Interviewer: The target is methylenetetrahydrofolate reductase from the Terrabacteria group.

Target sequence: MQFKAIYRTAQHPILSIELFPPKTEKGRAHLEKELAQLMQHQVGFVSVTYGAGGSTQNNTLDLVKRIRAQYGVTTVPHFTCVGASRQSILAYANRAIAEGAENMVALRGDPPRGQTTFVPAPDGFRYAYQLVVFLKERFGDRLSLAVAGYPEGHVETRDLATSIEHLKIKVDAGADLVITQLFYDNADFFRFRDMAVKAGINVPIVPGLLPITKYSQIDRITKLCGASIPADLTKLLLSFEDGSPDQQMAGIAAAIDQAGELLENDVPGIHIFTLNNSFATAHMVEALGHYFE

Starting minibinder: MKYTVFYELLEIIRRRVRARKKKNDDDDDDDDDDDEDFKEVTNILIGLLLRLARRMSHFPISGKNIQELKKIRRELI

Modelled complex:
Amino acid sequence: MQFKAIYRTAQHPILSIELFPPKTEKGRAHLEKELAQLMQHQVGFVSVTYGAGGSTQNNTLDLVKRIRAQYGVTTVPHFTCVGASRQSILAYANRAIAEGAENMVALRGDPPRGQTTFVPAPDGFRYAYQLVVFLKERFGDRLSLAVAGYPEGHVETRDLATSIEHLKIKVDAGADLVITQLFYDNADFFRFRDMAVKAGINVPIVPGLLPITKYSQIDRITKLCGASIPADLTKLLLSFEDGSPDQQMAGIAAAIDQAGELLENDVPGIHIFTLNNSFATAHMVEALGHYFE
Amino acid sequence: MKYTVFYELLEIIRRRVRARKKKNDDDDDDDDDDDEDFKEVTNILIGLLLRLARRMSHFPISGKNIQELKKIRRELI
């Protein structure tokens, strides 16, 4: 089912999750176990990232195909245009569609390791909106596209109004869904959504959440993507030993509080960045599952 | 198994309150900054728990547990 249809016909907020393709046999076995737990919940769609650290296109599409075959759930490949030519983009999209994909998350991607700025491949794209235009011109209604939104502004863009302008360009190019980058202050999301709506962005805007289960891991992630952790949350989490069970539960409770407030304020769904683990998501659904029924 | 996060957090709060009381009994030279940090963190935890309880209304949590949390919050002031 395409994103347009999923959100247009929904009678309740949509729960969706993100996975990444494991690089090792141990990681694949872990994901198989965790995915079985995750799929006990009513999940509207599963997205699969475009490899960590420059993994091949095949790992993402192989996992997408396997999840769809095993669970019958709408499963969505990400694509990042970093380092990609138009020909390689076409090859990826053509294979995805041939294997039954109806949706894609279209992203620019991060600069390669050791670089601080994005340099496009020859015959490639610099910006995600160019990727959106290209895919829509080639595939039209055969492919529904999601794009990233940035509640605190992109790490490379200092101004939230400019980030909204860039998002508007992507939506006007043919994106059907916005999934946000992680954030920990819902006020940032509400301000971002209000500005987006005022700018004429009328597609669903879905908050993307990363539950904190180990503070040091999340602190590193937020520094890379430019997200802020509120002072109260930082103080709470740092009152526990890093990685302790108590820190994990406090972080999950904060994620439930965050998601609960969003659900009380008319979001079309919640997208959870699982890091291939079921534990935090299972607790969130225990507490909030009635919103998705 | 339901409401696991609520009961785990409630036990975290209980342990913190118990540990603080024992520390105060054993060391009367307690720093004002340490006491303020304890109160602030405990109040944050109680706030999370009370909001969680409101949202889980399909499976209501014991009124005694809610009263316990409110009592602890009042005593923090």

Designer: All structures and outcomes here are computed predictions, plausible but unverified by measurement.

Interviewer: Could the binder mutations K2T, L45W and R55Y boost binding?

Designer: No, predicted binding stays about level. Trp45 reaches beyond the target's Leu236 to Ala250 and Ala253. Tyr55 gives up salt bridges to the target's Asp257 and Glu264, but lies against both and hydrogen-bonds to the Glu261 backbone. Thr2 makes no lasting contact. The gains and losses may cancel, and the starting design stays.

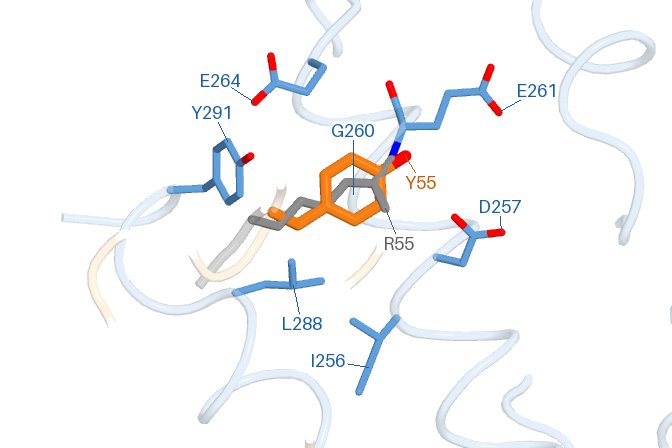
R55Y near the target's Asp257, Glu261 and Glu264, with the old side chain gray, the new one orange and target residues blue. Each close-up shows one of several predicted models, with close polar atoms joined by dashes; only those that persist from model to model count as bonds in the text.

Interviewer: Is complex formation favoured or disfavoured by T4Q, L48V and R51H?

Designer: Strongly disfavoured, in the prediction. Gln4 loses the target's His283 and a backbone hydrogen bond to Glu286. Val48 shifts from the target's Asp257 to Ala253, while His51 trades a salt bridge with Asp257 for a hydrogen bond. A looser hold on that aspartate may contribute.

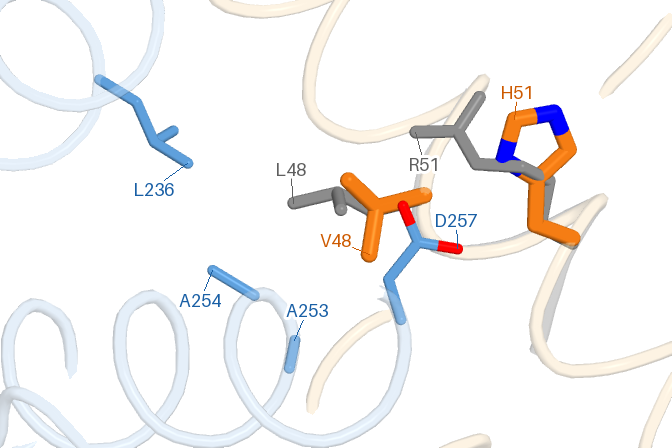
L48V and R51H near the target's Ala253 and Asp257.

Interviewer: Would M1G, L9F and L48A be a gain or a loss for binding?

Designer: A large predicted loss. Phe9 keeps the target's Ala253 but loses Met249, and the binder's Val5 parts from Met249 and Ile256. Ala48 still meets the target's Asp257, and position 1 remains peripheral. The bulky ring may unsettle the binder's first helix, while alanine offers little surface to bury.

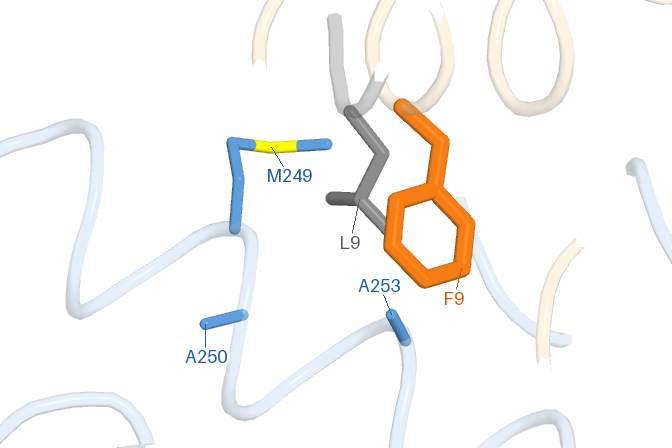
L9F beside the target's Met249, Ala250 and Ala253.

Interviewer: Could L48A with R55Y and I77Q strengthen binding?

Designer: No, it is expected to weaken. Ala48 now loses the target's Asp257, Tyr55 again exchanges salt bridges for packing and a hydrogen bond, and position 77 stays off the interface. Since R55Y is tolerated in the first trial, I suspect the shortened side chain at 48.

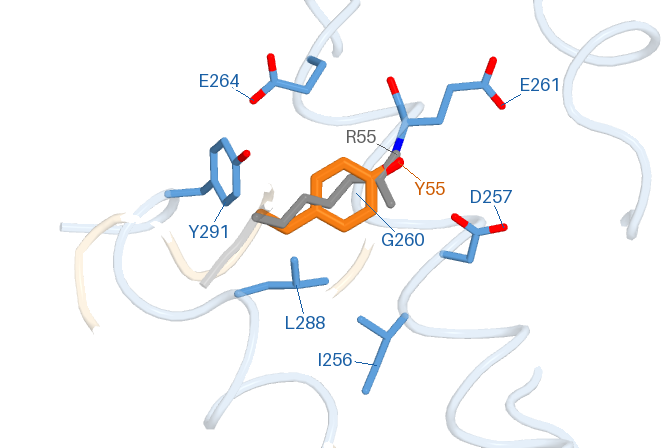
R55Y among the target's Asp257, Gly260, Glu264 and Leu288.

Interviewer: Do K2E, E40Q and R55I favour or disfavour the complex?

Designer: Neither; predicted formation is about the same. Gln40 swaps a salt bridge with the target's Lys235 for a hydrogen bond and removes a negative charge near Asp232. Ile55 loses its salt bridges but rests on the target's Ile256, Asp257 and Gly260, so packing may compensate. Position 2 still only grazes the target.

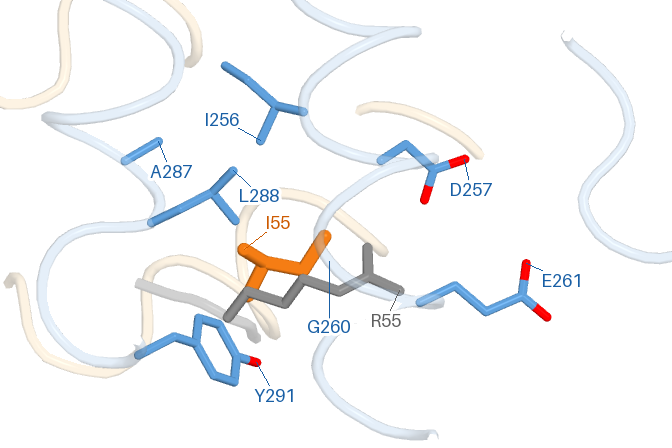
R55I beside the target's Ile256, Asp257 and Gly260.

Interviewer: Would V5A, R16L and R55K be a gain or a loss?

Designer: A loss, as modelled. Val5 nestles among the target's Met249, Ala253, Ile256 and His283, a largely hydrophobic patch that alanine scarcely reaches. Lys55 keeps the salt bridge to the target's Asp257 but loses Glu264 and His290, and Leu16 gives up only faint contacts. Either V5A or R55K could explain it.

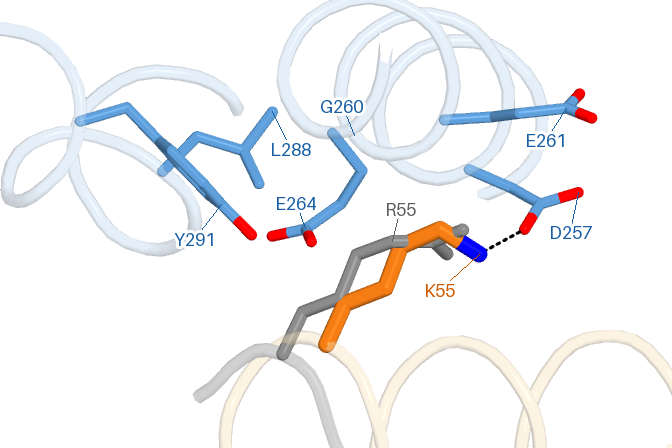
R55K near the target's Asp257, Gly260 and Glu264.

Interviewer: Could T4N, R51Y and H58N raise affinity?

Designer: No, predicted affinity falls sharply. Asn4 lets go of the target's His283 and Glu286, and Tyr51 touches Asp257 but has no charge to pair with it. Asn58 adds a hydrogen bond to the target's His290, apparently too little compensation. Binder positions 4 and 51 again change together, so their effects cannot be separated.

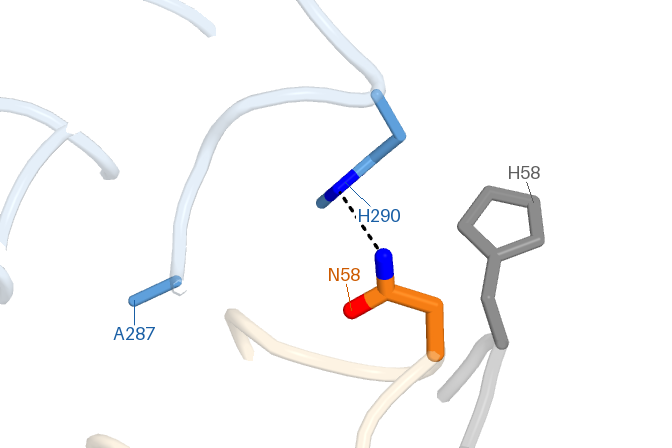
H58N beside the target's Ala287 and His290.

Interviewer: Is complex formation favoured or disfavoured by Y3I, R16Q and L48D?

Designer: Heavily disfavoured, by prediction. No reliable bound arrangement emerges, so the new contacts are unknown. Beforehand, Tyr3 makes a backbone hydrogen bond to the target's Glu286, Arg16 is marginal, and Leu48 lies against the target's Asp257. An aspartate at 48 would plausibly repel that acid.

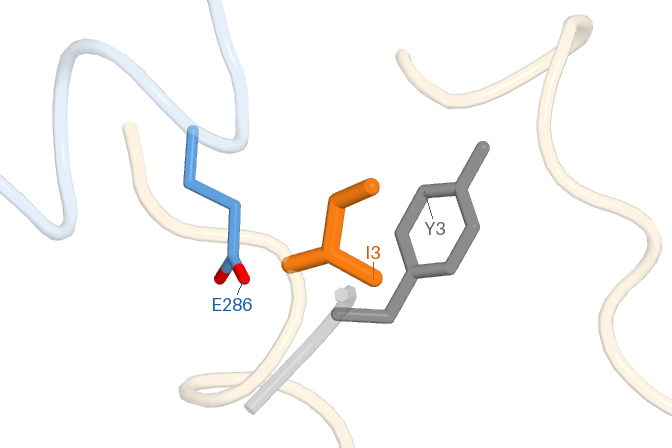
Y3I near the target's Glu286, with the variant laid onto the earlier design's pose.

Interviewer: Would E36K, L48I and S57G be a gain or a loss?

Designer: A predicted gain, and all three carry forward in the best design so far. Ile48, on the second helix, keeps the target's Asp257 and adds Ala253, suggesting that its branching fits better. Neither position 36 nor 57 has a steady partner before or after, though indirect effects are possible. The binder's Glu40 also no longer sits close to the like charge of the target's Asp232.

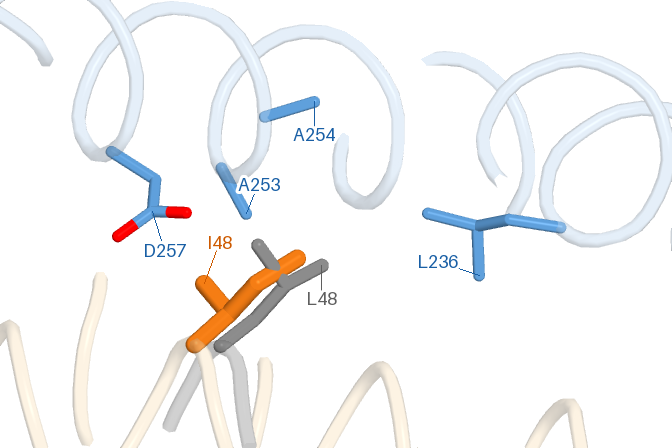
L48I near the target's Ala253, Ala254 and Asp257.

Interviewer: Could adding E8H, L9F and M56F boost binding?

Designer: No, modelled binding drops. His8 adds a hydrogen bond to the target's Asp246, Phe9 spreads from Ala253 to Phe240, Met249 and Ala250, and Phe56 keeps Ala287. Those contacts don't explain the drop, though the binder's Thr4 losing its hydrogen bonds to the target's Glu286 might.

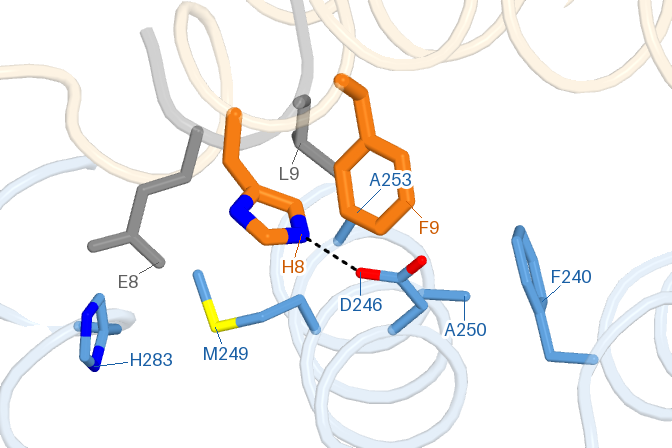
L9F and E8H near the target's Phe240, Asp246 and Met249.

Interviewer: Do E8S, V41I and G63P favour or disfavour the complex?

Designer: Neither, in the prediction, so they are not kept. Ser8 still meets the target's Met249, and Ile41 retains Lys235 and Ser239 while losing Leu236. Position 63, on the binder's third helix, stays out of contact. These changes seem to leave the interface largely intact.

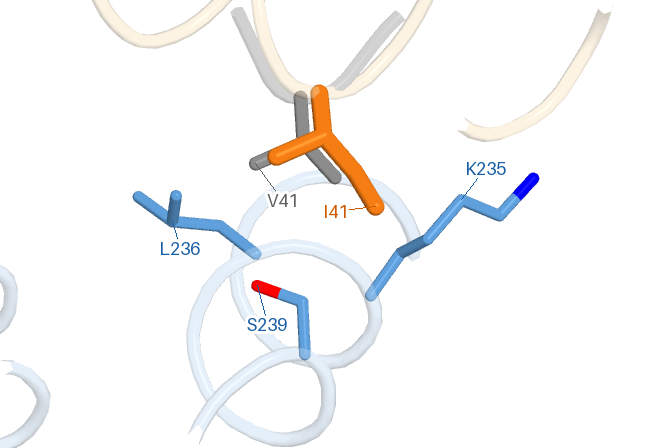
V41I beside the target's Lys235, Leu236 and Ser239.

Interviewer: Would L9A, R51F and R54N be a gain or a loss?

Designer: A large loss is predicted. Ala9 no longer reaches the target's Ala253, while Phe51 and Asn54 forfeit salt bridges to Asp257 and Glu264. Removing positive charge opposite this acidic stretch probably hurts, and this time Thr4 is unmutated, which adds to the case for Arg51.

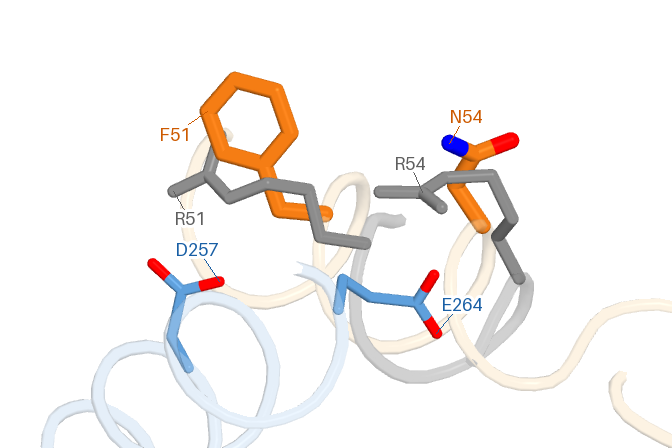
R51F and R54N near the target's Asp257 and Glu264.

Interviewer: Could Y3N, I44K and L52Y strengthen binding?

Designer: Yes, predicted binding improves, and this becomes the best design so far. Ile44 merely rests against the target's Asp232, whereas Lys44 forms a salt bridge with it and also touches Leu236. Tyr52 settles onto the target's Ile256 and Ala287, which leucine only brushes. Asn3 loses a backbone hydrogen bond to the target's Glu286. Charge pairing and fuller packing may both help, but neither is isolated.

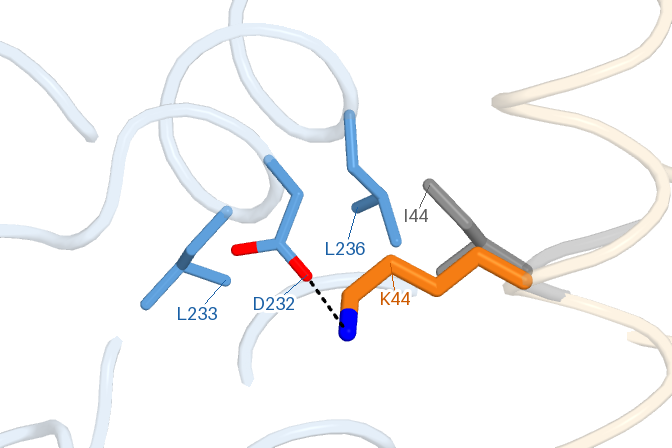
I44K beside the target's Asp232, Leu233 and Leu236.

Interviewer: From that design, is the complex favoured or disfavoured by R15N, D37Y and I48M?

Designer: Neither; the prediction hardly moves, so they are left out. Asn15 and Tyr37 lose salt bridges to the target's Asp246 and Lys235, though Tyr37 gains Ser239 and a hydrogen bond to the Lys235 backbone. Met48 keeps isoleucine's partners and adds the target's Leu236. The new contacts may offset the lost charge pairs.

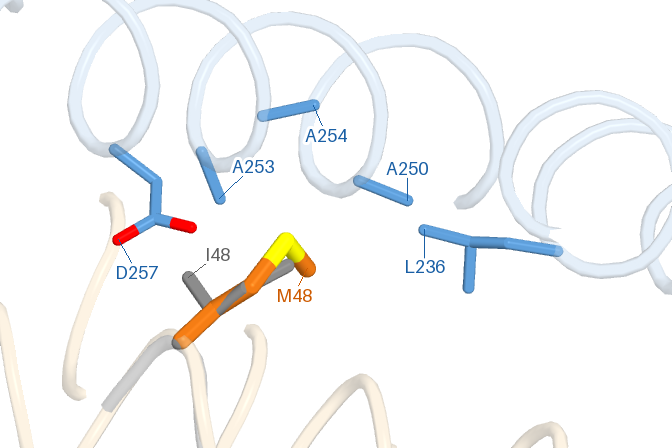
I48M among the target's Leu236, Ala253, Ala254 and Asp257.

Interviewer: Would L9E, I12H and E40D be a gain or a loss?

Designer: A large predicted loss, with no dependable placement of the binder. Beforehand, Leu9 touches the target's Ala250, Ile12 covers Phe240, Asp246 and Met249, and Glu40 pairs with Lys235. Polar groups at 9 and 12 probably suit that mostly hydrophobic surface poorly, as burying them means stripping away water.

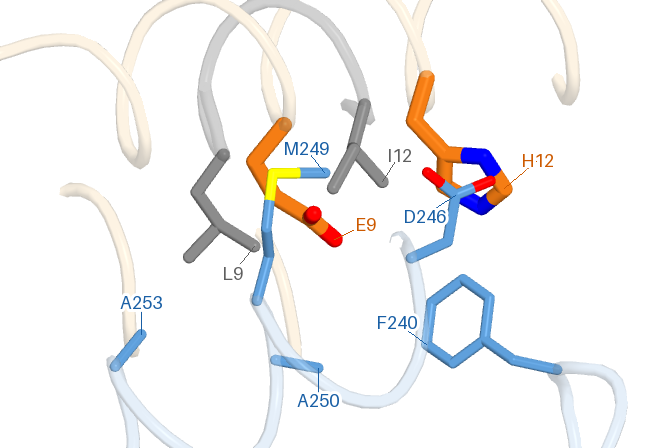
L9E and I12H near the target's Phe240, Met249 and Ala250.

Interviewer: Could T4I, Y52L and R55Y raise affinity?

Designer: No, computed affinity falls. Ile4 lacks threonine's hydroxyl, and the hydrogen bonds to the target's Glu286 disappear. Leu52 keeps the target's Ile256 but trades Ala287 for Ala253 and Asp257, while Tyr55 again sacrifices salt bridges for packing. The lost polar bonds are a plausible cause, though removing the ring at 52 may also matter.

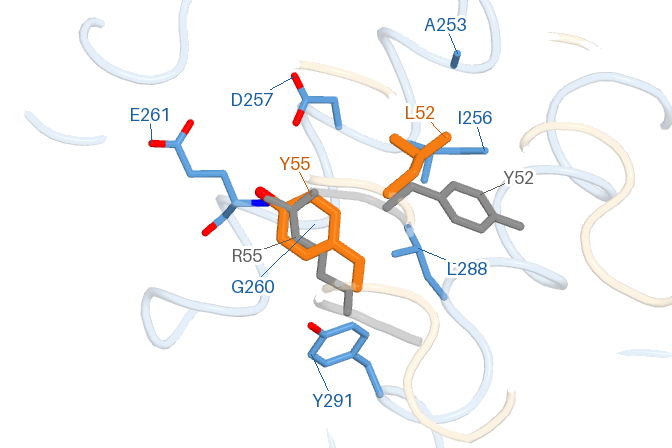
R55Y and Y52L near the target's Ala253, Ile256, Asp257 and Glu261.

Interviewer: Do D37N, Y52V and R55W favour or disfavour the complex?

Designer: They are predicted to disfavour it. Asn37 still touches the target's Lys235 but without a salt bridge, and Val52 keeps Ile256 but loses Ala287. Trp55 covers the target's Gly260, Glu261, Glu264 and Leu288 without arginine's charge pairing. Salt bridges at 37 and 55 are lost in earlier trials with little net cost, which points tentatively to Tyr52.

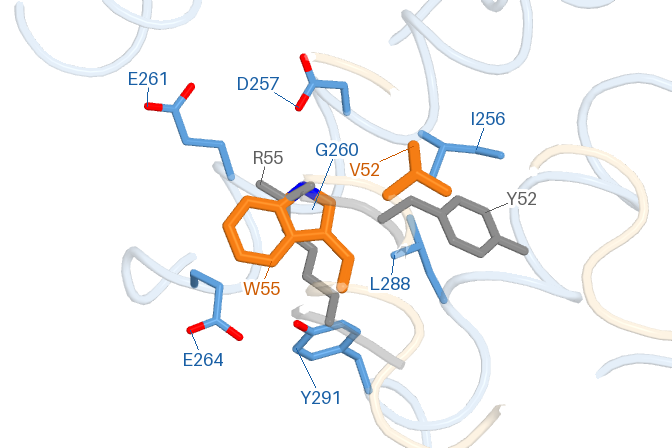
R55W and Y52V near the target's Ile256, Gly260, Glu264 and Leu288.

Interviewer: Which design is best overall?

Designer: The one carrying Y3N, E36K, I44K, L48I, L52Y and S57G. It is predicted to bind far better than the start, with a confidently modelled interface.

Final sequence: MKNTVFYELLEIIRRRVRARKKKNDDDDDDDDDDDKDFKEVTNKLIGILLRYARRMGHFPISGKNIQELKKIRRELI

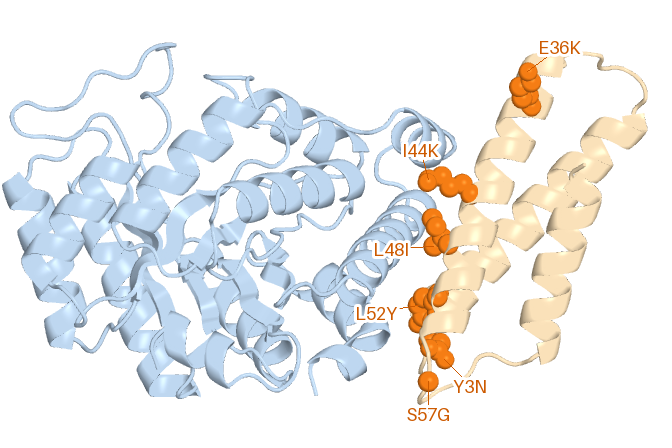
The whole final complex, with the target pale blue, the binder pale orange and side chains that differ from the start as orange spheres.

Interviewer: What does this target want from a binder?

Designer: The predictions favour a hydrophobic centre bordered by matched charges, although mutations come in groups, so each position's role is inferred.

On the binder's first helix, they favour Thr4 hydrogen-bonding to the target's Glu286, with aliphatic Val5, Leu9 and Ile12 covering the surface around Met249. On the second, they favour a sizeable hydrophobic residue at 48, such as isoleucine or methionine, over the target's Ala253, and Tyr52 against Ile256 and Ala287. Positive side chains at 44, 51 and 54 pair with the target's Asp232, Asp257 and Glu264, respectively. Arg55 also forms salt bridges, but tyrosine or isoleucine can be tolerated there.

The predictions argue against shrinking binder positions 5, 9, 48 or 52, placing phenylalanine at 9, and replacing Thr4 or Arg51. They also warn against acids at 9 or 48, since both variants carrying one lack a reliable modelled complex.